# Reading a nanobody interface with GCN5

The starting design is a 124-residue nanobody that has no reliably predicted position on its target, the N-acetyltransferase GCN5. All structures and binding effects described here come from computation, and none has been measured.

Target sequence: MSLPIRTARVEDAAAIHAIYAPSITHGVATFETELPGVDAMAGRILARLQHYPWLVWEEAGDVLAYAYAGRFRERAAYDWIAETSIYVRDDAQRRGIARRLYGVLLDVMREQGLTQAVGVITLPGTVSVAMHEAMGFTPAGVWRQSGYKLGQWWDVGVWQKELQPAANPPRPVTPFPRLAPAQRQTPLDHGDDALG

Starting nanobody: QVQLQESGGGLVQPGGSLRLSCAASGFNSKDDVMSWVRQAPGEGREWVSGIVIDTDFTDYADSVKGRFTIARDNVKNTLYLLMDSLKSDDTAVYYCAKFTLKFGGSDDDTKTSWGQGTQVTVSS

The predicted pose of the binder on its target:
């Protein structure tokens, strides 16, 4: 049985919005302070999917988590590195959803030709740090006292993972919509390791 | 600020067709998404359709797939919504919206601009 992971649709906007909203009002996983509307979330999903994967974990019609990649920097020299984000609904945490969903996201990013992934974590972020390190990310820096939210200053850490060796010169990144359907949904693409 | 001006609304019978237009003062950013969003009386806003300016990739809400078509004219900076097979459920104020994503970070900082809206009424 394949994992219950699929590409997000714009109709997922309300469910994704509901997962995101507590991070605005009660958390520091995002430094966004004003909750966007559901229609704004739909626009984010549509725009992001034009270049990068946005994936959801869905059980019986219920979206429990989402993860997506995004552009790291504007300049084309940064085309092969992308920032990743993951959110799990509060009542669905500690079920291994984050690691599995993130793993599929990283596999899709690898199929696109991306070579580096970056996670940005508000510290101490103990659960997120542990999950990223278990996935093979390593610390790449700390921005001290760089975010202000909920009446205090927070440190922000950067974790980085090499997705694959970079060619020299690099091949152009394949935008997500131009991936073959199998490449967009390769949650079991780890089978090559089983043969070794 | 970007100004968005909708037009083309009106009264139409069920099964009829209508074309909405949205004149914009610019969608020059590659990361802009232009959308149609509607609001029926006493209801929340419902995203209807969108187009990514960079690639002309389009998508639609399930409620309108196969009946509505979004298009744009790059020279005139105009967004269109072609509405066919209209139903009474389609009665709403239709807004043109521009979403501009900013680069660089896990936190999306989407700027949204809205038009004033145009009324579509589907009634026999």
């Amino acid at each position: 049985m394949s994992l219950p992971i699929r590409t997000a649709r714009v109709e997922d906007a309300a469910a994704i919005h509901a997962i995101y909203a507590p991070s605005i009002t009660h958390g520091v996983a995002t430094f966004e302070t004003e909750l966007p509307g559901v229609d704004a979330m739909a626009g984010r999903i549509l725009a992001r999917l034009q270049h990068y994967p946005w994936l959801v974990w869905e059980e019986a019609g219920d979206v429990l988590a989402y993860a997506y990649a995004g552009r790291f920097r504007e300049r084309a020299a940064y085309d092969w590195i992308a920032e990743t984000s993951i959110y799990v609904r509060d009542d669905a945490q500690r079920r291994g959803i984050a690691r599995r969903l993130y793993g599929v996201l990283l596999d899709v990013m690898r199929e696109q030709g991306l070579t580096q992934a970056v996670g940005v974590i508000t510290l101490p972020g103990t659960v997120s740090v542990a999950m990223h390190e278990a996935m093979g990310f390593t610390p790449a820096g700390v921005w001290r006292q760089s975010g202000y939210k909920l009446g205090q200053w927070w440190d922000v850490g950067v974790w980085q993972k090499e997705l694959q060796p970079a060619a020299n010169p690099p091949r152009p990144v394949t935008p997500f919509p131009r991936l073959a359907p199998a490449q967009r949904q390769t949650p079991l693409d780890h089978g090559d390791d089983a043969l070794g | 600020q970007v100004q968005l001006q909708e037009s083309g609304g009106g009264l139409v019978q069920p099964g009829g067709s209508l074309r909405l237009s949205c004149a914009a003062s610019g969608f020059n950013s590659k990361d802009d998404v232009m959308s149609w969003v509607r609001q029926a009386p006493g209801e929340g806003r419902e995203w209807v359709s969108g187009i990514v300016i960079d690639t002309d990739f389009t998508d639609y809400a399930d409620s309108v797939k196969g009946r509505f078509t979004i298009a744009r004219d790059n020279v005139k900076n105009t967004l269109y919504l072609l509405m066919d097979s209209l139903k009474s459920d389609d009665t709403a104020v239709y807004y043109c919206a521009k979403f501009t994503l900013k680069f660089g970070g896990s936190d999306d900082d989407t700027k949204t601009s809205w038009g004033q809206g145009t009324q579509v009424t589907v009634s026999s």

Residues are numbered sequentially along each chain, not by an antibody scheme.

## V33M and G50P

What happens when the binder's Val33 in CDR1 becomes methionine and its Gly50 in CDR2 becomes proline? Neither starting residue has contacts that can be assigned. Predicted affinity is lower, so the start remains the running best. The variant's placement is also uncertain, leaving the drop unexplained.

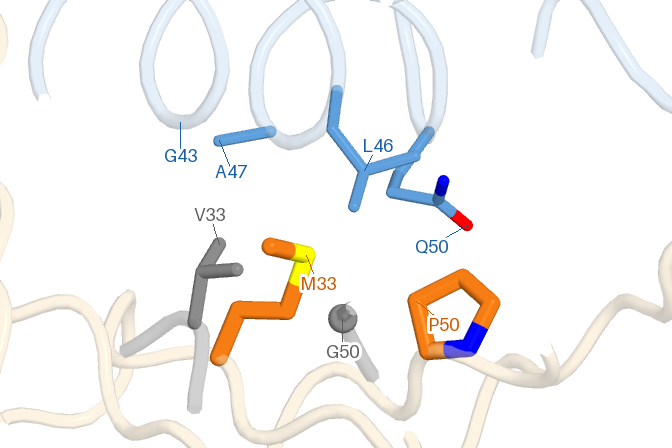
V33M and G50P near target Gly43, Leu46, Ala47 and Gln50, with old side chains gray, new ones orange and target residues blue. Each close-up shows one of several predicted models, with close polar atoms joined by dashes; some don't hold up in repeat predictions, and the text doesn't count them.

## V33M

How does methionine alone fare in place of Val33, whose partners are undefined? The variant underperforms in silico and is dropped. It has no settled position either, but it shows that methionine is unfavorable even without the proline.

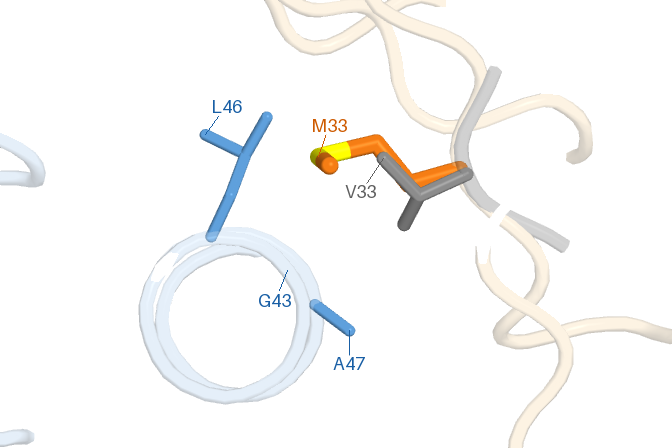
V33M beside target Gly43, Leu46 and Ala47.

## F99R

What does a positively charged arginine do in place of Phe99, a CDR3 residue with no assignable contacts? Predicted binding is reduced, and phenylalanine stays. Without a dependable complex, the cause remains open.

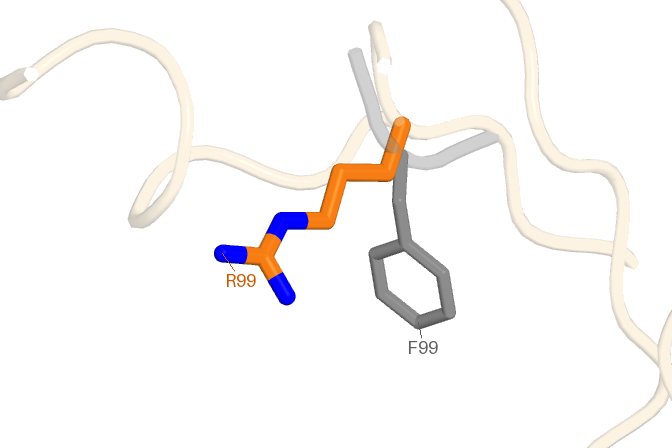
F99R, with the old binder overlaid on the new pose and no target residue near enough to draw.

## S106L

What follows when Ser106 in CDR3, small, polar and likewise without defined partners, becomes leucine? Predicted affinity is higher, and this variant becomes the running best. The nanobody now takes a defined position, with Leu106 resting on the target's strand residues Val120 and Trp143. Leucine probably anchors the loop by covering nonpolar surface that serine cannot.

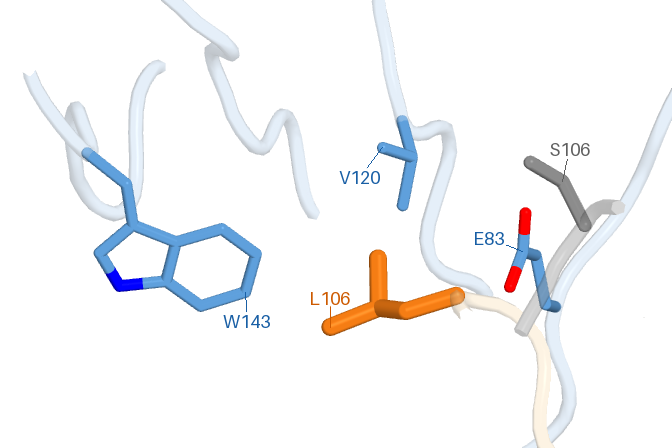
S106L near target Glu83, Val120 and Trp143, with the old binder overlaid on the new pose.

## G104Q

The binder's Gly104 shares a backbone-to-backbone hydrogen bond with target Arg71. What does glutamine do here? Predicted binding is essentially unchanged, and glycine is kept. Gln104 only grazes target Glu83, suggesting that the side chain is tolerated but has little to grip.

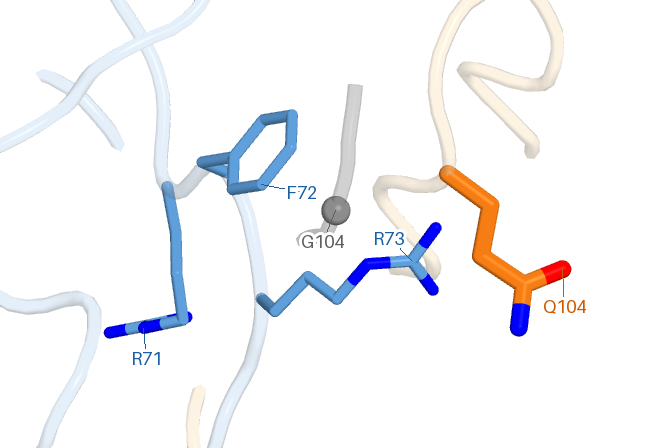
G104Q with target Arg71, Phe72 and Arg73.

## F103M

How does flexible methionine compare with the binder's Phe103, which lies against target Arg48 and Arg71? The predicted effect is about neutral, so the running best stands. Met103 contacts target Glu74 instead, and binder Leu106 picks up target Phe72. Meanwhile, target Glu83 loses its hydrogen bond to the backbone of binder Gly105 and has the like-charged binder Asp107 nearby. These gains and losses may cancel.

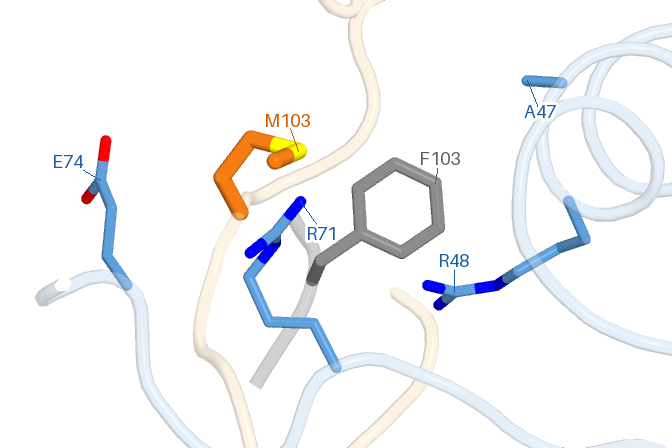
F103M among target Ala47, Arg48, Arg71 and Glu74.

## T55L and D108R

The binder's Thr55 brushes target Gln50, while its Asp108 forms a salt bridge with target Arg48 and a hydrogen bond to target Tyr68. What if they become leucine and arginine, respectively? The variant is a far poorer predicted binder and is set aside. Its placement becomes uncertain. A positive charge facing Arg48 is a plausible cause, though neither substitution is tested alone.

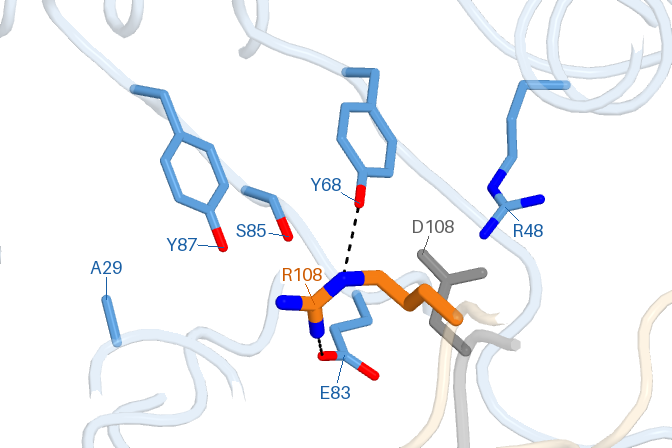
D108R with target residues including Arg48, Tyr68 and Glu83.

## V33I

In the running best, Val33 rests against target Ala47. What difference does isoleucine, one carbon larger, make? Predicted affinity is much lower, and valine stays. No reliable complex emerges, which suggests very little spare room against this target helix.

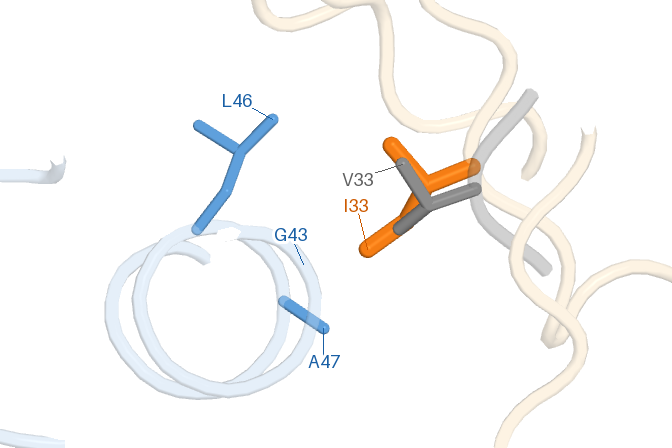
V33I beside target Gly43, Leu46 and Ala47.

## L101I

Leu101 in CDR3 touches Arg44 and Ala47 on the same target helix. How does its isomer isoleucine fare? It outperforms leucine in silico and joins S106L in the running best. Ile101 contacts Arg44 but no longer Ala47, so the contacts do not explain the gain. Branching nearer the backbone may help steady the loop.

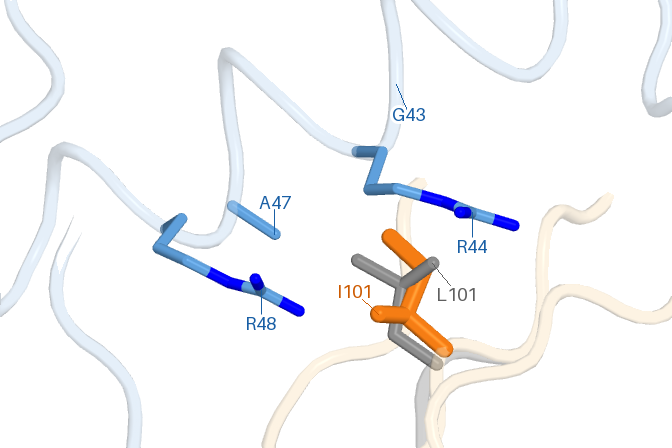
L101I with target Gly43, Arg44, Ala47 and Arg48.

## G50R

What happens when arginine replaces the binder's Gly50, which makes only glancing contact with target Leu46? The predicted effect is strongly negative, so glycine remains. The nanobody loses its defined position, perhaps because a long, charged side chain cannot fit beside that nonpolar leucine.

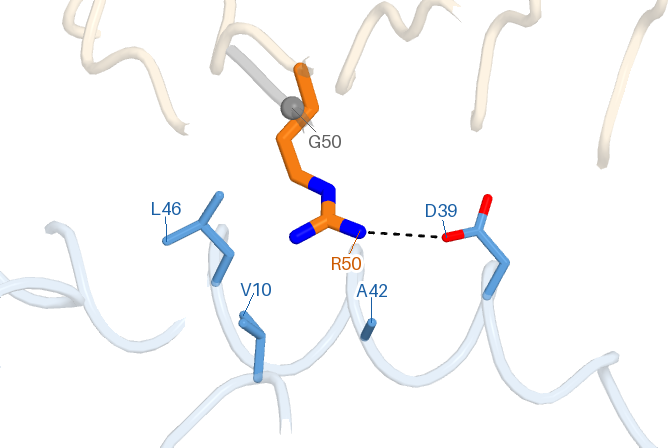
G50R near target Val10, Asp39, Ala42 and Leu46.

## V33D and F103D

The binder's Val33 now sits on target Gly43 and Ala47, and its Phe103 on target Arg48 and Arg71. What does aspartate do at both positions? Predicted binding is sharply reduced, and the pair is discarded. No trustworthy placement remains. Burying charge where nonpolar groups sat may cost more than attraction to the arginines returns, but the two effects cannot be separated.

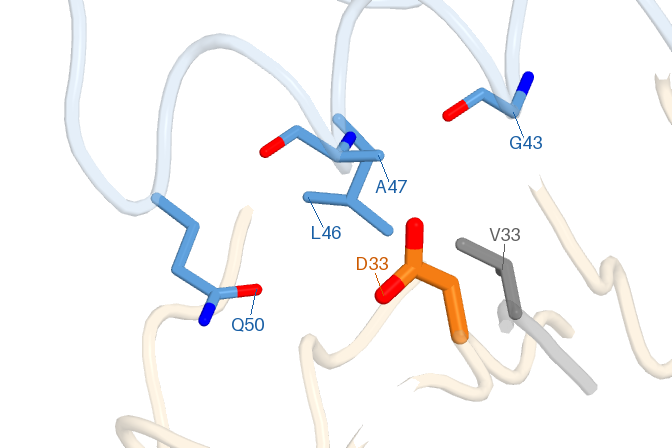
V33D with target Gly43, Leu46, Ala47 and Gln50.

## V33Y

How does aromatic tyrosine fare where the binder's Val33 meets target Gly43 and Ala47? It underperforms by a wide margin in silico and is not kept. The complex becomes poorly defined, probably because the ring is too bulky for so close an approach.

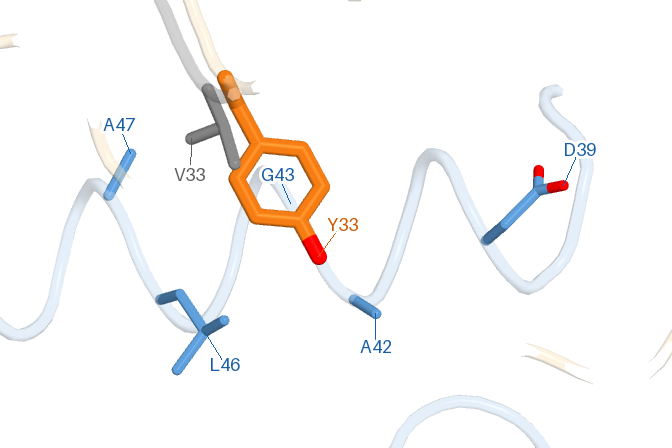
V33Y near target Asp39, Ala42, Gly43, Leu46 and Ala47.

## V33M with S106L and L101I in place

With the binder's Val33 seated on target Gly43 and Ala47, what does methionine do now? Predicted affinity is far lower, and valine again stays. The variant cannot be placed with confidence. As with isoleucine and tyrosine, extra size is the likely problem, even in a flexible side chain.

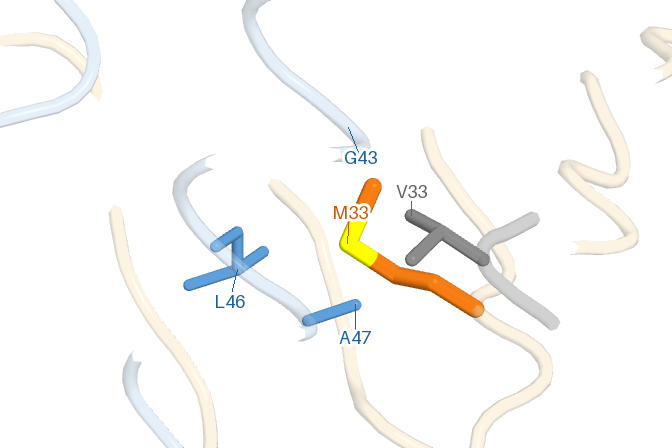
V33M alongside target Gly43, Leu46 and Ala47.

## F99Y and F103L

The binder's Phe99 lies on target Asp39 and Ala40, and its Phe103 on target Arg48 and Arg71. What comes of tyrosine at the first and leucine at the second? Predicted binding is improved, and both enter the running best.

Tyr99 keeps the ring's contacts and adds a hydrogen bond to Asp39. Leu103 nestles against target Ala47 and Arg48, with backbone hydrogen bonds to Arg48 and Arg71. Elsewhere, binder Lys30 gains contact with Arg71 and a salt bridge to target Glu74, and binder Ile101 reaches Ala47. The binder's Val37 and Asp59 lose touch with target Asp39 and Leu46, respectively. The added polar bonds may account for the gain, but neither substitution can be credited alone.

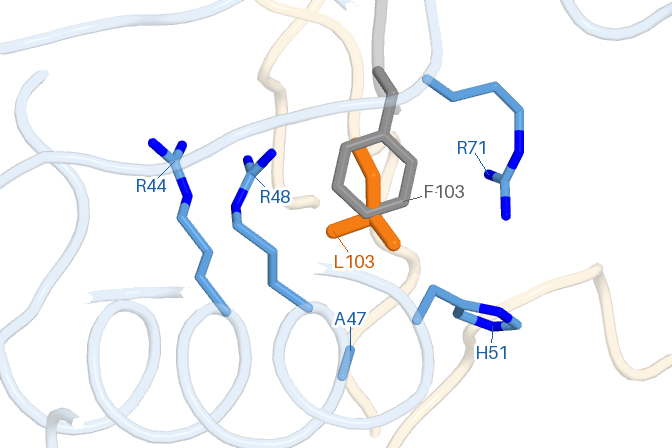
F103L among target Arg44, Ala47, Arg48, His51 and Arg71.

## F57L

Phe57 in CDR2 covers target Leu46 and Gln50. How does leucine compare? The variant is a poorer predicted binder, so phenylalanine is retained. Leu57 keeps those partners and adds target Leu49, while binder Asp31 bonds to Gln50 and binder Asp59 engages target Val10. However, binder Lys30 no longer leans on target Arg71, and binder Leu103 and Gly105 lose backbone hydrogen bonds to target Arg48 and Glu83. These losses may outweigh the additions.

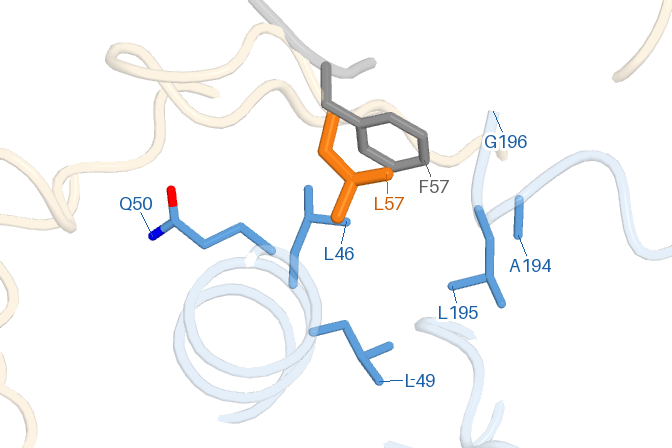
F57L with target residues including Leu46, Leu49 and Gln50.

## The resulting design

The best design overall carries S106L, L101I, F99Y and F103L. It is a far better predicted binder than the start, with an interface modelled at moderate confidence.

Final nanobody: QVQLQESGGGLVQPGGSLRLSCAASGFNSKDDVMSWVRQAPGEGREWVSGIVIDTDFTDYADSVKGRFTIARDNVKNTLYLLMDSLKSDDTAVYYCAKYTIKLGGLDDDTKTSWGQGTQVTVSS

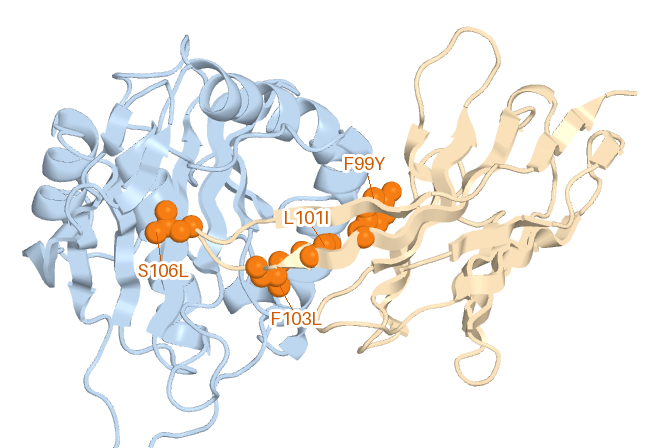
The whole final complex, with the target pale blue, the binder pale orange and side chains that differ from the start as orange spheres.

## What GCN5 wants from a binder

The predictions favor an interface carried largely by CDR3: nonpolar Leu106 on target Val120 and Trp143, and branched Ile101 against the target helix around Arg44. As a pair, they favor binder Tyr99, whose hydroxyl can bond to target Asp39, and binder Leu103 beside target Ala47 and Arg48. The binder's acidic Asp108 appears worth keeping opposite Arg48, as do the loop's backbone hydrogen bonds.

Outside CDR3, the predictions prefer compact Val33, tiny Gly50 and aromatic Phe57 in the binder. They disfavor larger side chains at position 33, arginine at 50 or 99, and leucine at 57. Aspartate at 33 or 103, proline at 50, leucine at 55 and arginine at 108 also warrant caution, though each is seen only alongside another substitution.